# A minibinder against a GNAT family N-acetyltransferase

The starting design is a three-helix, 63-residue minibinder set against a GNAT family N-acetyltransferase from an Acidimicrobiia bacterium. All structures and outcomes here are computed predictions, and none comes from an experiment.

Target: MQAMEDLHIDADDPATPECQSLIDAHLMFARTHTPPGHVHALGSEALGVDGVSFFTARRNGVPIGMAALRDLGDQHAEIKSIHTSAEHRGEGVARSMLEYVIEIAREREMKRLSLETGTQPAFAPARSFFESLGFEVCDPFADYTDNPNSVCMTLVVE

Starting design: QDELQEYLEEFQEFAAEYSEEADDEFVQELQDEFNEAVEFYENGEYEQFEDLLFDVFISLFSQ

Binder helix 3 and its tail supply most of the interface. Their F54, F57, I58, L60 and F61 meet a largely nonpolar surface including target F123, F129 and F130, while binder D55 hydrogen-bonds to the target backbone at G90 and A94. Helix 1 lies along target Q120 to P125, and helix 2 faces target F29 and R89.

Each mutant is built on the current lead, the best design so far, and compared with it. Replaced residues belong to the binder, and the partners they touch belong to the target.

## Helix 1 and the core of helix 3

E10 rests on target P121 and A122, and F14 on H33, Q120, A122 and F123. What do E10→D and F14→Y do?

Prediction: The mutant scores about level with the starting design, which remains the lead. Y14 adds a hydrogen bond to target H33 while D10 leaves A122, changes that may be minor or offsetting.

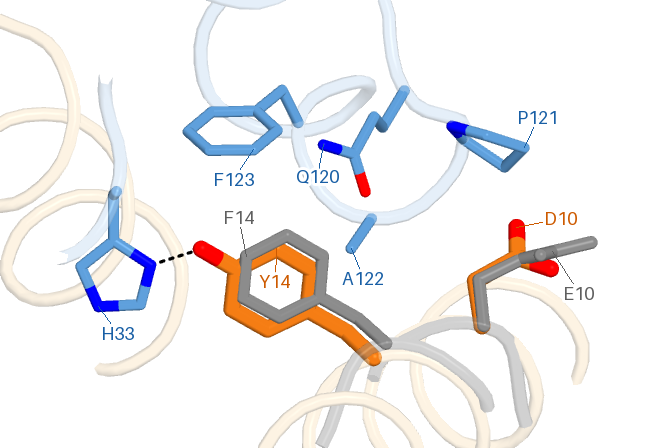
F14→Y and E10→D, with old side chains gray, new ones orange, and target residues, including H33 and P121, blue. Each close-up shows one of several predicted models, with close polar atoms joined by dashes; the text counts only contacts that most of the models share.

D55 hydrogen-bonds to target T84, G90 and A94, and S62 to the I82 backbone. How do D55→Q and S62→K fare?

Prediction: Predicted affinity is far lower. Q55 keeps only the T84 bond, and K62 finds no stable partner. A short, charged carboxylate probably suits this stretch of backbone better than a longer amide.

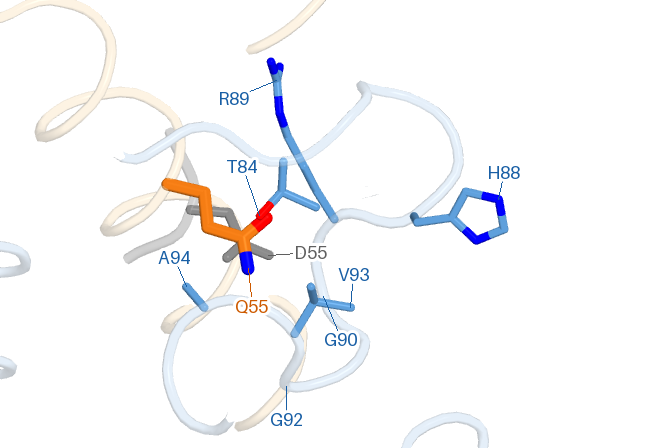
D55→Q beside target T84, G90 and A94.

E17 grazes target Q120, Q48 grazes G90, and E29 meets F29 and R89. What if E17→D, E29→D and Q48→E accompany D55→P at the hydrogen-bonding aspartate?

Prediction: This mutant scores far below the lead. It cannot be placed reliably, so its contacts are unknown. Proline removes the carboxylate and may distort helix 3.

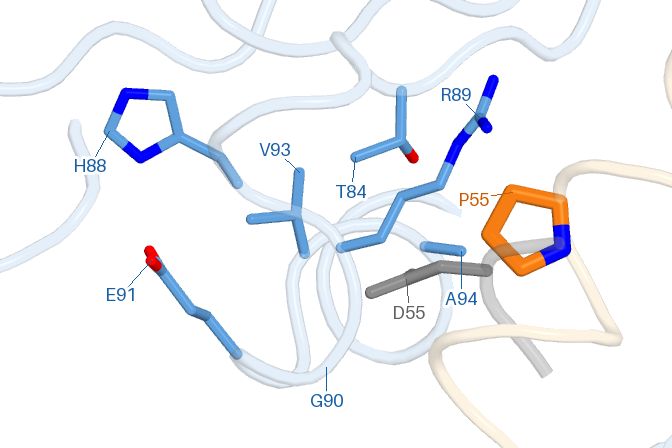
D55→P near target T84, R89 and A94.

Y7 touches target A124 and P125, E33 pairs with R89, D51 pairs with R95, and I58 meets I82 and F130. What follows from Y7→F, E33→D, D51→E and I58→N?

Prediction: The combination greatly underperforms in silico. D33 keeps its salt bridge, but F7 disengages, E51 loses target R95, and N58 trades nonpolar packing for a bond to the I82 backbone. Polarity in that greasy site is one plausible cost.

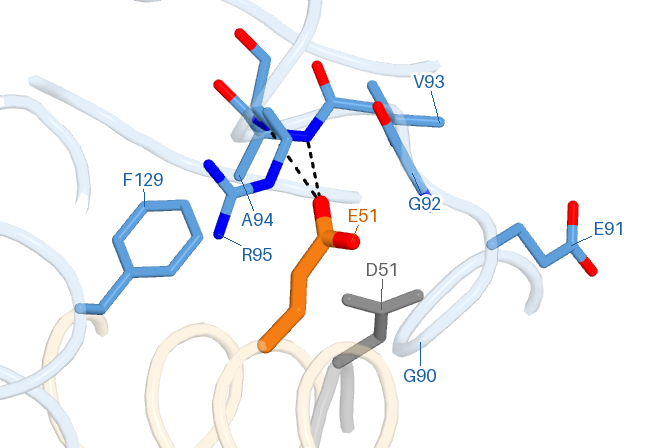
D51→E beside target G92, R95 and F129.

## Helix 3 and the tail

F54 reaches target A94, L98, A126, F129 and F130, while S62 bonds to I82. What comes of F54→V and S62→N?

Prediction: The mutant scores above the starting design and becomes the current lead. V54 sits on target P125 and F129, while N62 hydrogen-bonds to H26 and S81 and touches K80 and I82. A smaller side chain may seat the helix better, or the tail's new bonds may matter more.

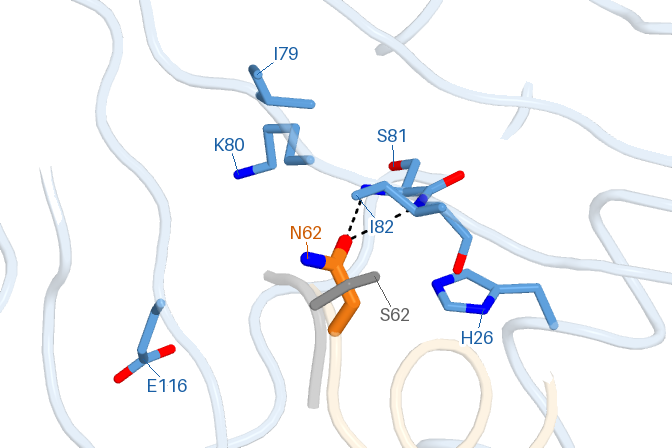
S62→N among target H26, K80, S81 and I82.

Q63 now bonds through its backbone to target S81, E33 pairs with R89, and E10 and F14 flank A122. How does the set E10→D, F14→Y, E33→D and Q63→R compare?

Prediction: Predicted affinity is higher, and all four replacements join the current lead. R63 lies against target H40, E116 and Y144, while the others keep most of their contacts. Since the helix 1 pair was neutral earlier, arginine near acidic E116 is a likely contributor, though it is not tested alone.

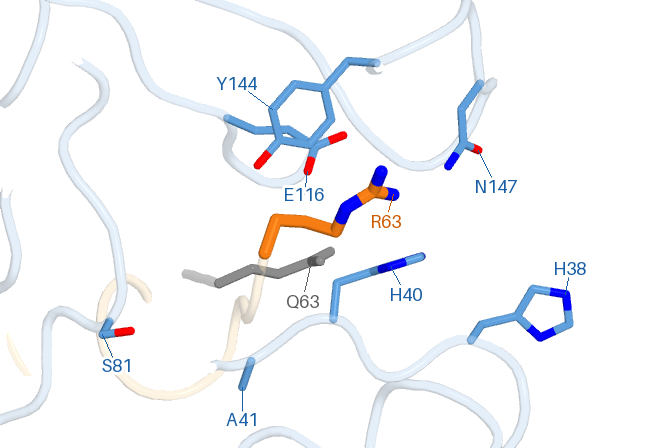
Q63→R near target H40, E116 and Y144.

L52 touches target R89 and G90, V54 touches P125 and F129, and D55 and S59 both bond to T84. What happens with L52→Y, V54→M, D55→I and S59→Y?

Prediction: The mutant falls far below the lead. No dependable binding arrangement emerges. Added bulk and the loss of aspartate's hydrogen bonds could keep helix 3 from settling.

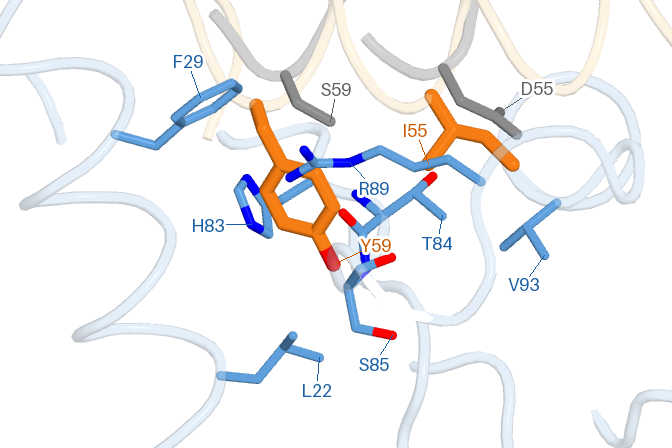
S59→Y and D55→I, overlaid on the lead's pose, near target F29, H83 and T84.

V56 brushes target F29 and R89, and R63 meets H40, E116 and Y144. Where do V56→A and R63→Q leave the design?

Prediction: It underperforms the lead in silico. Q63 exchanges those partners for a backbone bond to target S81, and A56 only brushes R89. This supports a role for arginine, although alanine may share the cost.

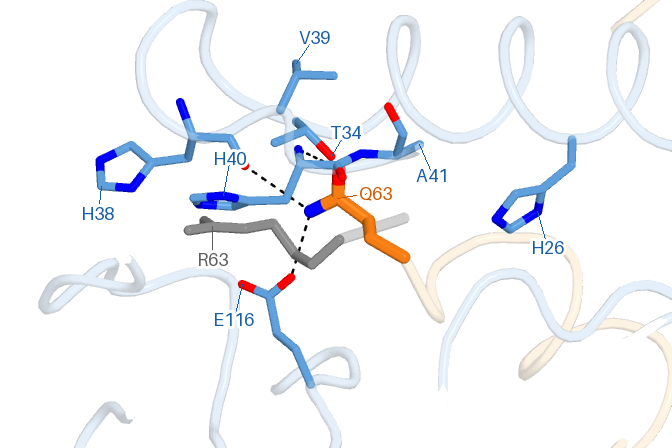
R63→Q near target H40, A41 and E116.

E36 skims target R89, and L53 rests on P125. What is the effect of E36→Y and L53→F?

Prediction: Computed affinity drops sharply. Y36 has no lasting partner, F53 still meets target P125, and binder Y7, V54 and R63 lose some packing. The larger rings may shift the helices, but the contacts do not readily explain so large a drop.

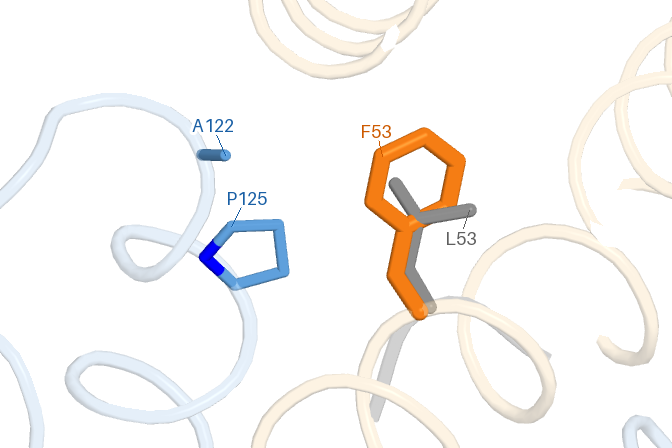
L53→F beside target A122 and P125.

D55 bonds to target T84, G90 and A94, while I58 nestles against I82, F129 and F130. How do D55→P and I58→M perform?

Prediction: The pair scores below the lead. P55 touches target H83, T84 and R89 without hydrogen bonding, and M58 swaps F129 for T117. The missing bonds are a likely cause.

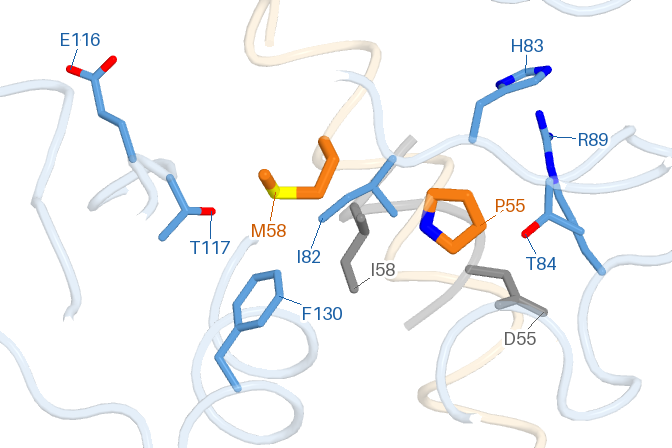
D55→P and I58→M among target I82, T84, T117 and F130.

## Around target F29, R89 and F123

D10 touches target P121 and A122, while F26, S59 and L60 gather around target F29. What about D10→Y, F26→Q, S59→W and L60→V?

Prediction: Modelled affinity is lower. Y10 keeps the same partners, and Q26 bonds to the target M28 backbone. W59 takes over target F29, H33 and F123 while V60 moves to K80 and E116, suggesting that tryptophan displaces the helix end.

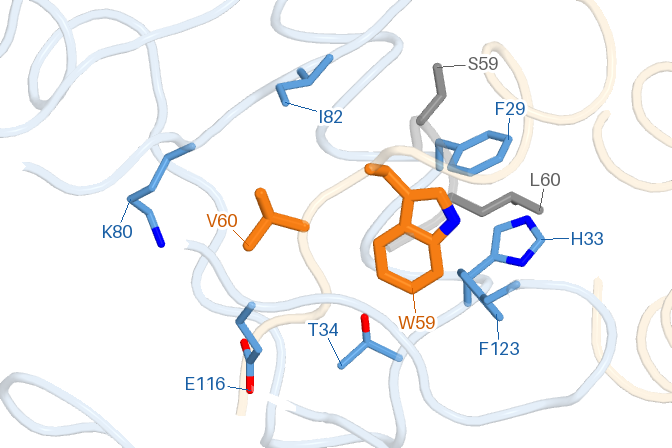
S59→W and L60→V near target F29, H33, K80 and F123.

F26 covers target F29, T32 and H33, and D55 bonds to T84, G90 and A94. What results from F26→D with D55→Q?

Prediction: The mutant underperforms in silico. D26 touches only target M28. Q55 again loses the backbone bonds, and new ones from binder D51 to the same loop apparently do not compensate.

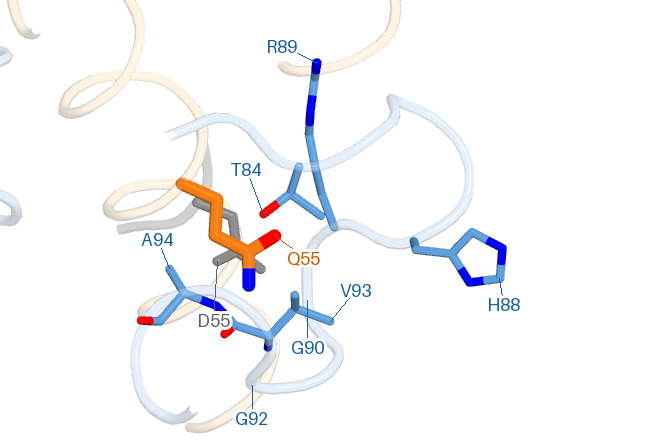
D55→Q beside target T84, R89, G90 and A94.

Y18 touches target H33, E29 pairs with R89, Q48 grazes G90, and F57 lies on A122 and F123. How do Y18→E, E29→D, Q48→S and F57→D fare?

Prediction: They score far below the lead. E18 disengages, D29 loses the salt bridge, and S48 stays marginal. D57 bonds to the target A126 backbone, but burying a charge beside F123 is probably costly.

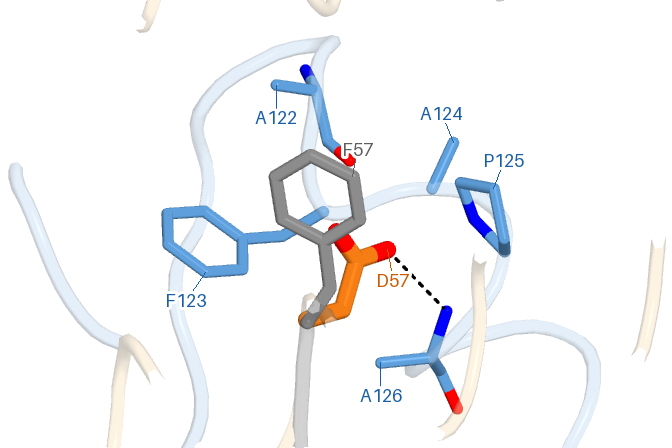
F57→D against target A122, F123 and A126.

Y7 meets target A124 and P125, D51 meets G90 and G92, F11 skims A122, and V56 skims F29 and R89. What do Y7→F, F11→M, D51→E and V56→A bring?

Prediction: Predicted affinity is much lower. E51 gains a salt bridge to target R95, but F7 loses A124, and binder D55 loses its bond to target T84, as in the earlier V56→A mutant. These modest shifts leave the size of the loss unexplained.

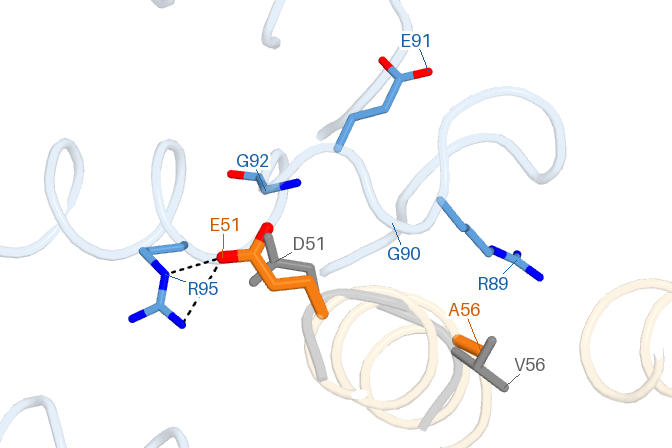
D51→E and V56→A near target R89, G90 and R95.

D33 pairs with target R89, D51 touches G90 and G92, and F57 and L60 share F123. What follows D33→F, D51→N, F57→V and L60→S?

Prediction: The mutant heavily underperforms in silico. N51 keeps its partners, but F33 forfeits the salt bridge, V57 trades target A122 for A126, and S60 leaves F123. Lost charge pairing and thinner nonpolar cover may both contribute.

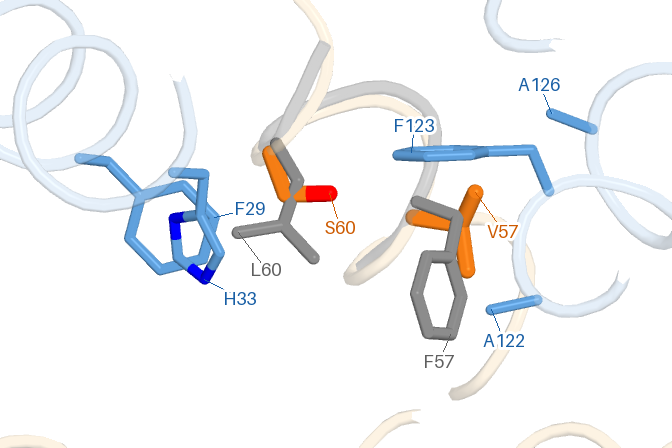
L60→S and F57→V near target F29, H33 and F123.

V54 sits on target P125 and F129, and L60 on F29, H33 and F123. How do V54→F and L60→F compare?

Prediction: The pair scores below the lead. F60 keeps the same partners and F54 regains its broad patch, including target L98 and F130, but binder I58 loses target F129. The rings may crowd the helix despite touching more of the target.

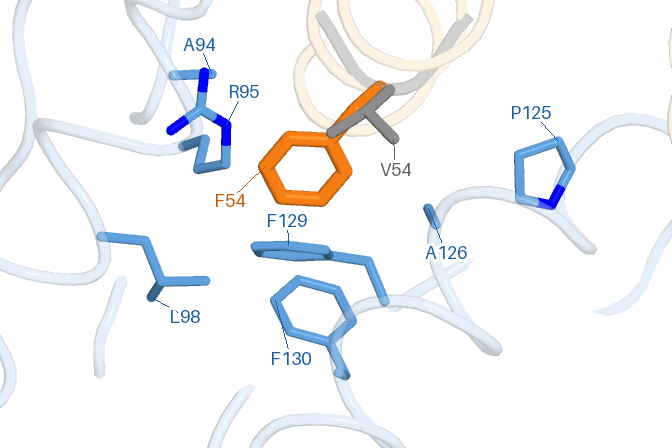
V54→F among target A94, L98, F129 and F130.

L4 has no stable target partner, while F26 covers F29, T32 and H33. What do L4→F and F26→A do?

Prediction: The mutant outperforms the lead in silico, and both replacements are kept. F4 stays off the interface, and A26 only brushes target M28 and F29. Binder Y18 now bonds to the target F29 backbone, and binder L30 leans on that residue. Alanine may make room for these neighbours, though an indirect effect of F4 remains possible.

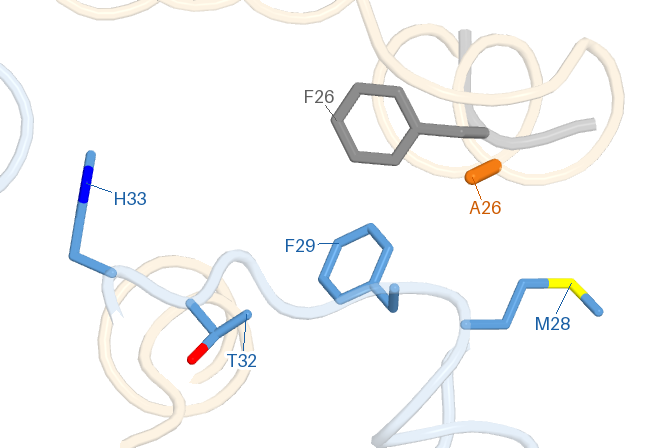
F26→A beside target M28, F29, T32 and H33.

## The whole interface

That mutant is the best overall, with predicted affinity far above the starting design's and a confidently modelled interface. It carries L4→F, E10→D, F14→Y, F26→A, E33→D, F54→V, S62→N and Q63→R.

Final design: QDEFQEYLEDFQEYAAEYSEEADDEAVQELQDDFNEAVEFYENGEYEQFEDLLVDVFISLFNR

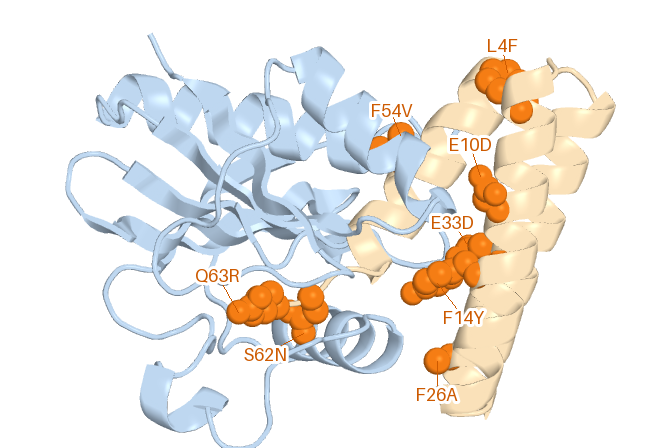
The final complex, with the target pale blue, the binder pale orange, and side chains that differ from the start as orange spheres.

The predictions favor a nonpolar binder face of F57, I58, L60 and F61 against target F29, I82, F123 and F130. Around it they favor binder D55 at the target's G90 and A94 backbone, acidic binder residues 29 and 33 beside target R89, and a tail with N62 near target H26 and R63 paired with target E116.

Small side chains appear to suit binder positions 26, 54 and 59. The predictions disfavor mutants that replace D55, put polar residues at 57, 58 or 60, or add aromatic bulk at 53, 54 or 59. Because every mutant combines replacements, each single-position preference remains an inference.